Interviewer: The target is the glucose-specific EIIA component of the bacterial PTS system, and the binder is a nanobody, each numbered sequentially along the chain shown.

Target sequence: MSETLILKAPVSGVVYPLERVPDPVFAQKLVGDGLSVDPTDSCLRAPCAGEVIHVHPASHALTLRTAEGVEVLMHIGIDTVSMKGAGFTPRVKAGDRVETGAPLIDFDLDAVATQAKSLLTQIIITSL

Starting design: DVQLVESGGGSVQAGGSLRLSCAASGKSLSLYAVGWFRQAPGKEREGVAAGVVSAGLTYYADSVKGRFTVSLDNAENTVYLQMNSLKPEDTALYYCAAKPPRRFESLDPEEYDYWGQGTQVTVSS

Predicted structure:
């Protein structure tokens, strides 16, 4: 496996460290290391090539796996599972193969901003 | 240092519902990955659900997807397994288990450190 994985930003916005995320599971890096983005657009895109291994039923979270076995979790906002899929439209399903930049999930940025605890969107390597 | 106690098992007709509880003491389940496992007589223990429930990062086996849902009551330090549209094939001894949140989606029972004693679910035709 290559020692370097290059990830493109999956959404436009301002980058913040995970420690700023208002959820201790993410902020304490309990599920992995990465960063967060305060988004300025409304389409989550693939940060790298890989296979979609999971799309959460509420469509707010998605995991990619690269050919090298690296798993990348993308989680839109905080407490967004409570929206029960409202404002999220997946463009892919588990088993799909995607290239860098492929659209993954469309989300209603205004709905997330008004209903969720935070817009901060996490990009996390969850594999070892 | 985490103790888990399952409850809520019982008998139900096919198509019915049950809710299992997994009450924890010692440490907060909000910072753990929690798994639900089941074992039918003569079969190996299999995972049915897993995840970091507090963060909404939940995974389900294909055989239960759409019918089972995991939730957390943080104030009671209790994880629930809501089982709907039950089938005779769901009959088993159900266990909850916990581990640190690494590989939180894993349905491999060997990755789990803490286990409850199990609660029986019986689904009749």
């Amino acid at each position: 496996m290559s020692e370097t994985l290059i990830l493109k930003a999956p959404v436009s916005g301002v980058v913040y460290p995970l420690e700023r995320v208002p959820d201790p599971v993410f902020a304490q890096k309990l599920v992995g290391d990465g960063l967060s983005v305060d988004p300025t657009d409304s389409c989550l895109r693939a940060p790298c090539a890989g296979e979609v291994i999971h799309v959460h039923p509420a469509s707010h979270a998605l995991t990619l796996r690269t050919a090298e076995g690296v798993e990348v979790l993308m989680h839109i906002g905080i407490d967004t599972v409570s929206m029960k899929g409202a404002g999220f439209t997946p463009r892919v399903k588990a088993g799909d193969r995607v290239e860098t930049g492929a659209p993954l999930i469309d989300f209603d940025l205004d709905a997330v901003a008004t209903q969720a605890k935070s817009l901060l969107t996490q990009i996390i390597i969850t594999s070892l | 240092d985490v103790q888990l106690v399952e409850s809520g098992g019982g008998s139900v007709q096919a198509g019915g519902s049950l809710r299992l509880s997994c009450a924890a003491s010692g440490k907060s389940l909000s910072l753990y990955a929690v798994g639900w496992f089941r074992q039918a007589p003569g079969k190996e223990r299999e995972g049915v659900a897993a995840g970091v429930v507090s963060a909404g990062l939940t995974y389900y086996a294909d055989s239960v997807k759409g019918r089972f849902t995991v939730s957390l009551d943080n104030a009671e330090n209790t994880v629930y397994l809501q089982m709907n549209s039950l089938k005779p094939e769901d009959t088993a001894l159900y266990y909850c288990a916990a581990k640190p949140p690494r590989r939180f989606e894993s349905l491999d029972p060997e990755e789990y450190d803490y286990w409850g004693q199990g609660t029986q679910v019986t689904v009749s035709s």

How does this design sit?

Designer: Every structure and binding outcome here is computed, not measured. In CDR2, the binder's Val52, Ala55 and Leu57 cover a patch formed by the target's Val25, Phe26, Leu73 and His75, while Gly56, Thr58 and Tyr59 run past the target's His54 and His56. In CDR1, Leu31 meets the target's Pro24 and Leu30. In CDR3, Pro101 and Phe104 rest against the target's Leu30 and Val31 respectively, and Glu105 lies near the target's Glu71.

Interviewer: What does E105Y+S106L do to the binder?

Designer: Predicted affinity decreases sharply. Glu105 faced a like charge in the target's Glu71, so replacing it might seem helpful, and Ser106 had no consistent contact. Yet the variant cannot be placed reliably on the target. The old contacts don't explain this, and neither substitution can be blamed individually.

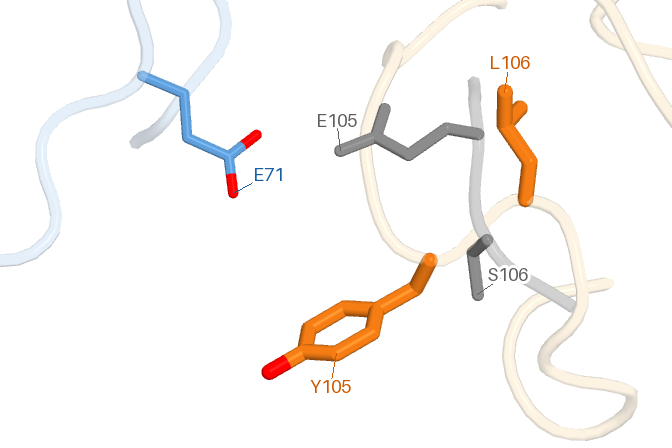
E105Y+S106L laid onto the earlier pose near the target's Glu71, with old side chains gray, new ones orange and target residues blue. Each close-up shows one of several predicted models, with close polar atoms joined by dashes; the description keeps to bonds found in a majority of the models.

Interviewer: And G56V, in CDR2?

Designer: There is a large decrease in predicted affinity. The binder's Gly56 made a backbone hydrogen bond to the target's His56, and with valine no dependable binding mode emerges. Glycine permits tight approaches and unusual backbone angles, either of which a branched side chain could prevent.

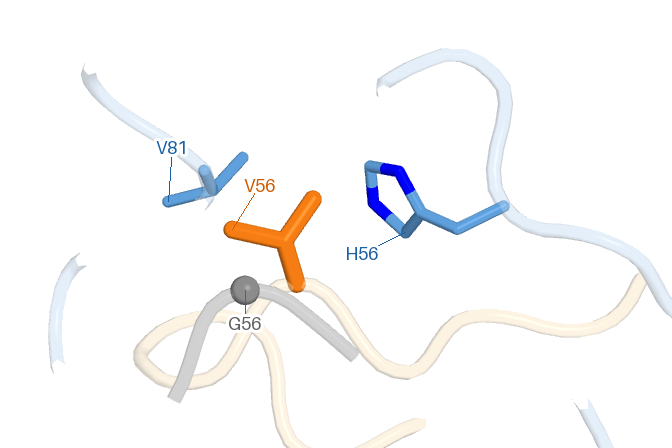
G56V with the target's His56 and Val81.

Interviewer: How does F104T fare?

Designer: Predicted affinity decreases steeply, and the binder's position becomes uncertain. Its Phe104 lay against the target's Val31. Threonine is smaller and more polar, so it probably cannot cover that hydrophobic surface as the ring did.

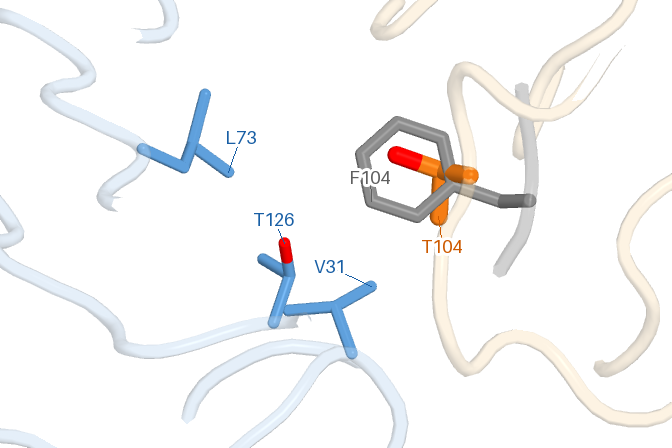
F104T with the target's Val31, Leu73 and Thr126.

Interviewer: What about L57N?

Designer: It decreases predicted affinity greatly. The binder's Leu57 nestled among the target's Phe26, Leu73 and His75, whereas the asparagine variant has no settled placement. The side chains are similar in size, but burying an amide on this largely nonpolar patch likely costs hydration with little in return.

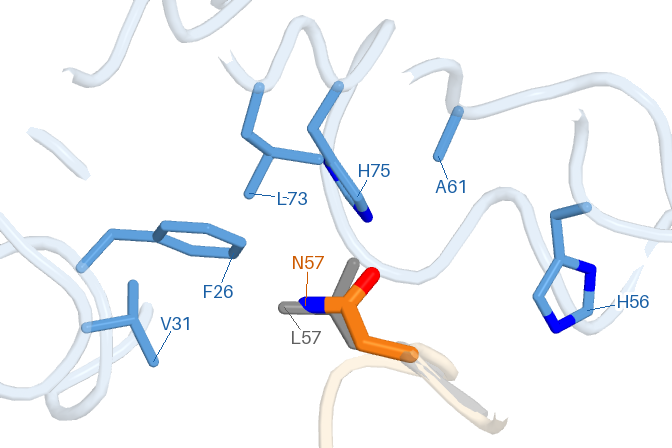
L57N laid onto the earlier pose, with the target's Phe26, Val31, His56, Ala61, Leu73 and His75.

Interviewer: What follows from V52L?

Designer: Predicted affinity increases, making this the best design so far. Both residues touch the target's Val25, but the surroundings shift. The binder's Ala55 and Thr58 gain backbone hydrogen bonds to the target's His60 and His54 respectively, and Leu57 reaches its His56. The binder's Gly56 loses its hydrogen bond, Leu31 leaves the target's Leu30, and Ala55 leaves its Val25. The longer side chain may seat CDR2 more favorably overall.

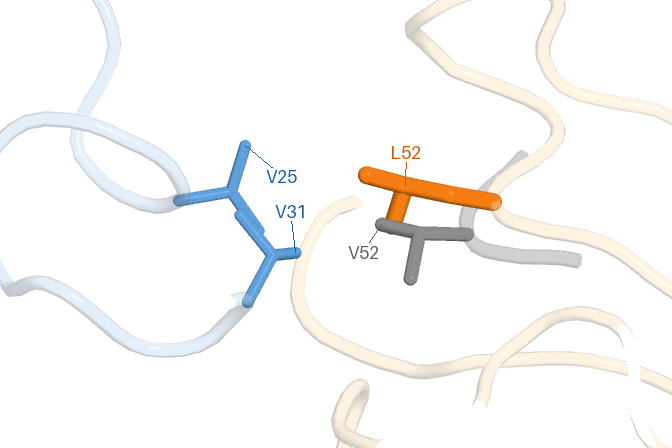
V52L with the target's Val25 and Val31.

Interviewer: With Leu52 carried forward, what does R102G do?

Designer: Predicted affinity decreases by a wide margin. In the best design so far, Arg102 hydrogen bonds to the backbone of the target's Lys29 and Leu30 and leans on its Val31. Glycine has no side chain to do this and may also loosen CDR3. No reliable complex is predicted.

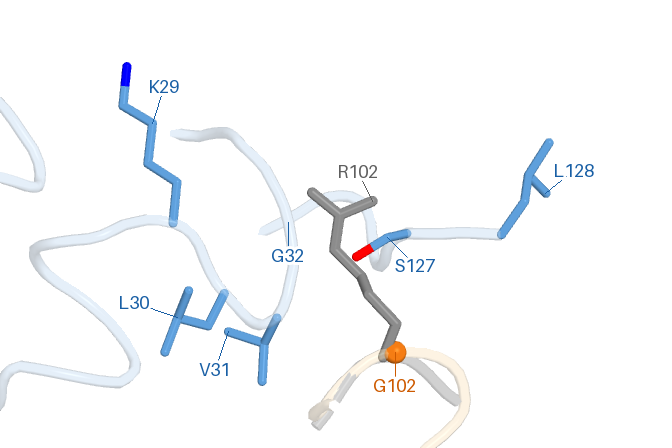
R102G with the target's Lys29, Leu30, Val31, Gly32, Ser127 and Leu128.

Interviewer: And the step L57I+T58I?

Designer: A large decrease in predicted affinity results. The binder's Ile57 keeps leucine's contacts with the target's His56, Leu73 and His75 and adds Ala61. Ile58, however, only grazes the target, and the backbone hydrogen bond to His54 is gone. The binder's Tyr59 also loses a hydrogen bond to the target's His56, and Leu52 trades the target's Val25 for Val31. The lost bonds may matter, but the substitutions cannot be judged separately.

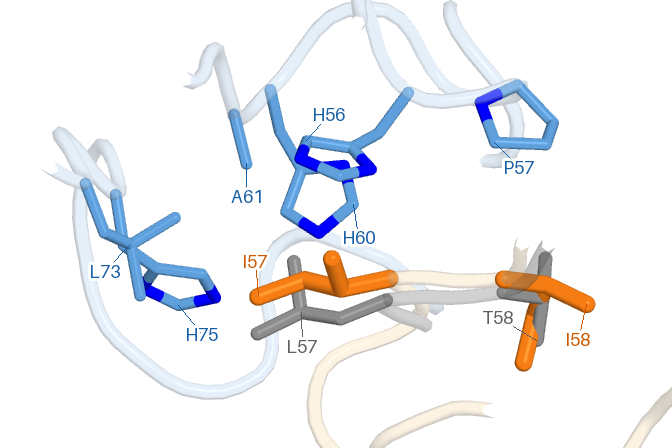
L57I+T58I with the target's His56, Pro57, His60, Ala61, Leu73 and His75.

Interviewer: What happens with L31V+R102D?

Designer: Predicted affinity decreases heavily, with no trustworthy arrangement of the complex. Valine shortens the binder's Leu31, which was touching the target's Pro24 and Val25. Aspartate lacks Arg102's reach and cannot donate hydrogen bonds to the target's backbone. That fits the glycine result, though either substitution could contribute.

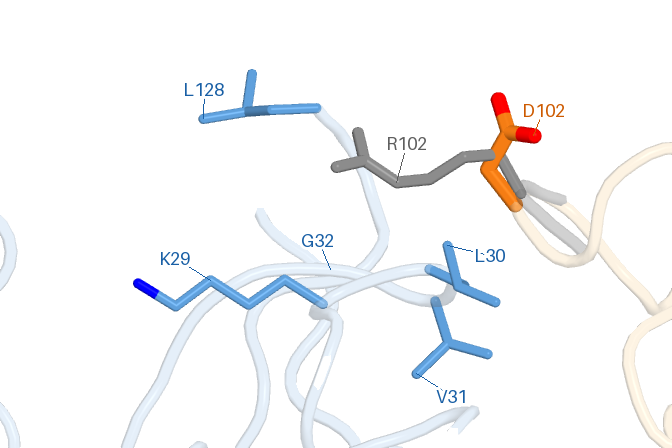
R102D laid onto the earlier pose, with the target's Lys29, Leu30, Val31, Gly32 and Leu128.

Interviewer: And Y59K+F104D?

Designer: The decrease in predicted affinity is severe, and the binding mode is unresolved. The binder's Tyr59 lay against the target's His54 and His56, hydrogen bonding to the latter, and Phe104 covered its Val31. Both rings give way to charges, which plausibly suit these surfaces poorly, although their separate effects are unknown.

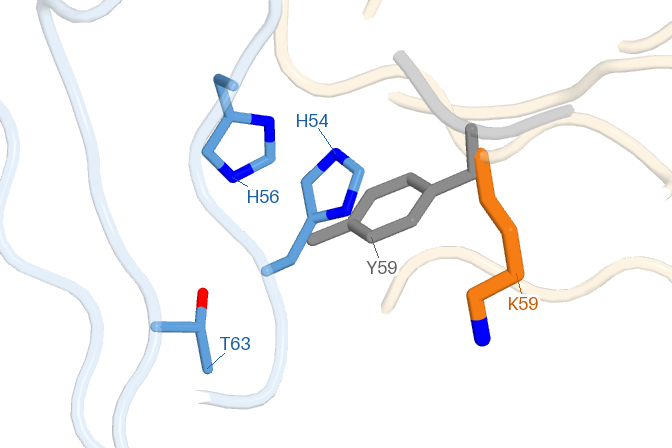
Y59K laid onto the earlier pose, with the target's His54, His56 and Thr63.

Interviewer: What does S30A do in CDR1?

Designer: Predicted affinity is essentially unchanged, so the V52L design remains the best so far. The binder's Ser30 only brushed the target's Val25, and alanine makes no lasting contact. Neither small side chain seems to contribute much.

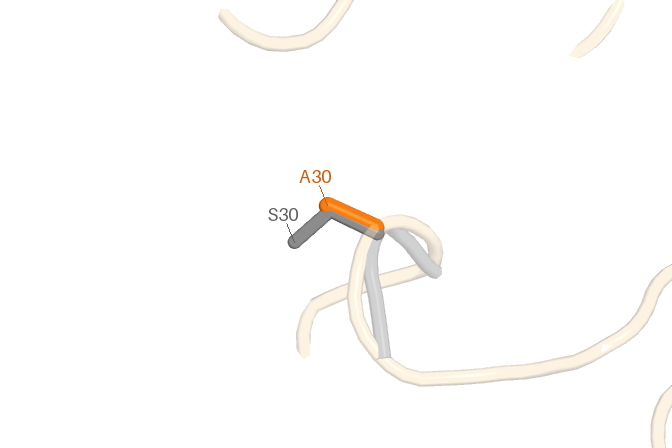
S30A, with no target residue close enough to be drawn.

Interviewer: How about S30Y+Y59F?

Designer: This step increases predicted affinity, and both substitutions are kept. The binder's Tyr30 spreads over the target's Asp23, Pro24 and Val25 and hydrogen bonds to Asp23. Phe59 stays against the target's His54 and His56 but gives up the hydrogen bond. The binder's Leu31 regains the target's Leu30, and Pro101 exchanges its contact with Val25 for Val31. Tyr30's reach is a plausible source of the gain, but this step cannot divide the credit.

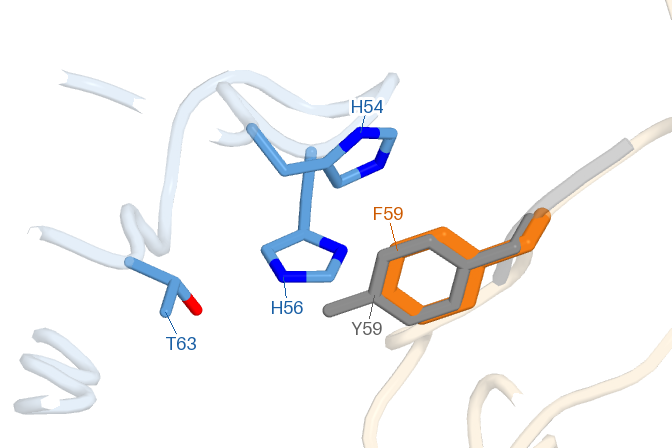
Y59F with the target's His54, His56 and Thr63.

Interviewer: On that design, what does A55I bring?

Designer: An increase in predicted affinity, and a new best design so far. The binder's Ile55 retains alanine's backbone hydrogen bond to the target's His60 and adds contact with its Val25 and Phe26. The binder's Leu52 loses the target's Val25, and Pro101 its Val31, but fuller coverage of the hydrophobic helix apparently outweighs that.

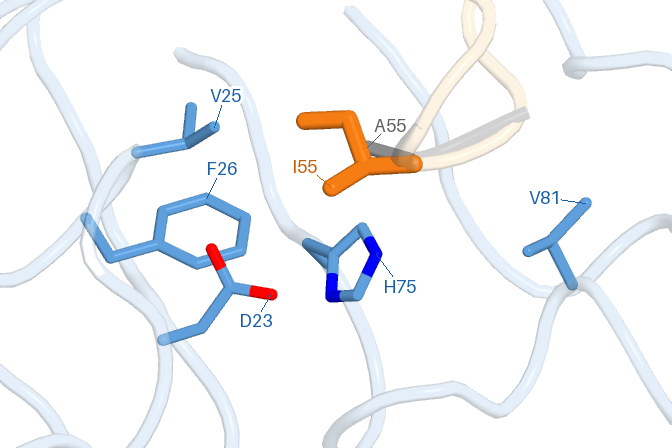
A55I with the target's Asp23, Val25, Phe26, His75 and Val81.

Interviewer: And S54T, next door?

Designer: Predicted affinity decreases dramatically. The binder's Ser54 skimmed the target's Val25 and Val81, and threonine skims only Val81. The binder's Ile55 loses the target's Val25, while Arg102 gains contact with its Val31. The extra methyl may disturb the loop, but these modest changes don't explain so large an effect.

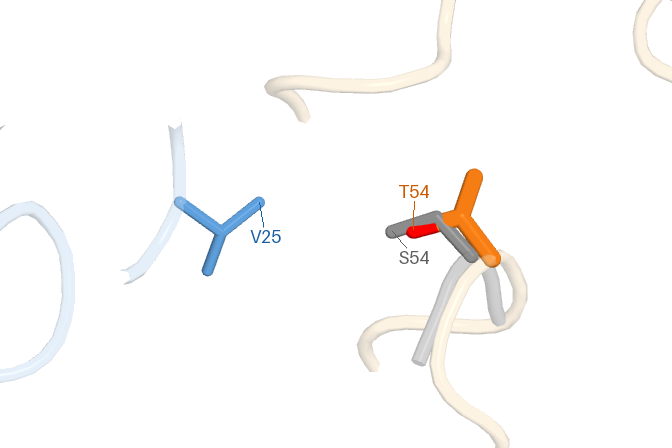
S54T with the target's Val25.

Interviewer: What does Y30S do?

Designer: Predicted affinity decreases. Serine gives up the hydrogen bond to the target's Asp23 and the broad contact around it, only just reaching Val25, which the binder's Ile55 also loses. Because Phe59 stays, this step isolates Tyr30 and supports its contribution.

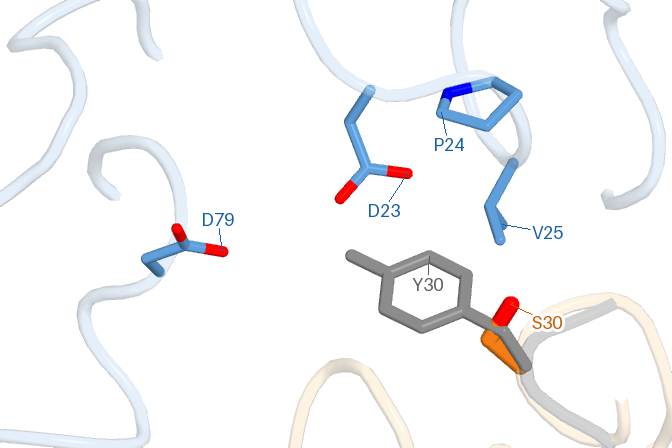
Y30S with the target's Asp23, Pro24, Val25 and Asp79.

Interviewer: And L31F?

Designer: It decreases predicted affinity. The binder's Phe31 keeps leucine's contacts with the target's Pro24 and Leu30 and adds Val25. However, the binder's Tyr30 loses Pro24 and Ile55 loses Val25, suggesting that the ring crowds its neighbors off the helix.

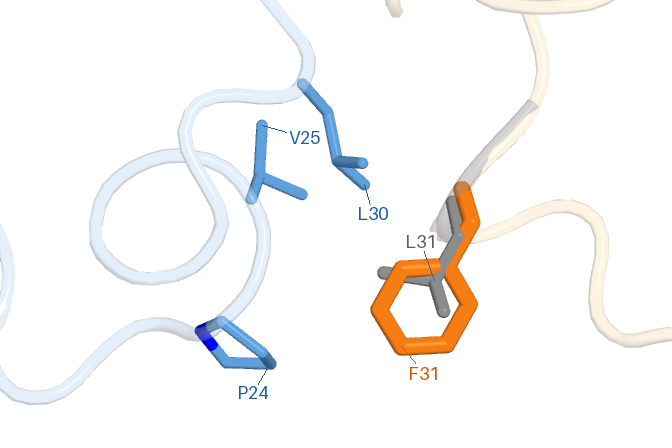
L31F with the target's Pro24, Val25 and Leu30.

Interviewer: Which design is best overall?

Designer: The one carrying S30Y+V52L+A55I+Y59F. Its predicted affinity is far above that of the start, and its interface is modelled with confidence.

Final design: DVQLVESGGGSVQAGGSLRLSCAASGKSLYLYAVGWFRQAPGKEREGVAAGLVSIGLTFYADSVKGRFTVSLDNAENTVYLQMNSLKPEDTALYYCAAKPPRRFESLDPEEYDYWGQGTQVTVSS

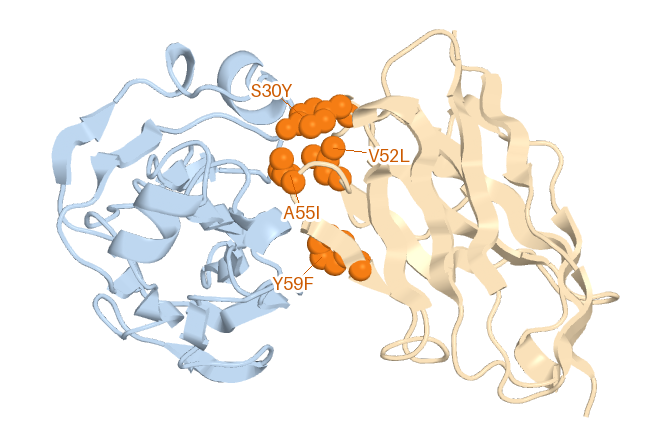
The whole final complex, with the target pale blue, the binder pale orange and side chains that differ from the start as orange spheres.

Interviewer: What does this target want from a binder?

Designer: The predictions favor well-fitted hydrophobic coverage with a few specific hydrogen bonds. Around the target's Asp23 to Phe26, they favor the binder's Tyr30, which offers both, alongside Leu31 and Ile55, with Leu52 apparently seating the loop. The binder's Leu57 suits the target's Leu73 and His56, and an aromatic ring at binder position 59 lies against the target's His54 and His56, though phenylalanine is not shown to beat tyrosine. Around the target's Leu30 and Val31, the favored design keeps Pro101, Arg102 and Phe104.

On the binder, the predictions argue against branching at Ser54 or Gly56, extra bulk at Leu31, polar replacements for Leu57 or Phe104, and removing Arg102. The like-charge pairing of the binder's Glu105 with the target's Glu71 persists, and nothing here shows that removing it helps.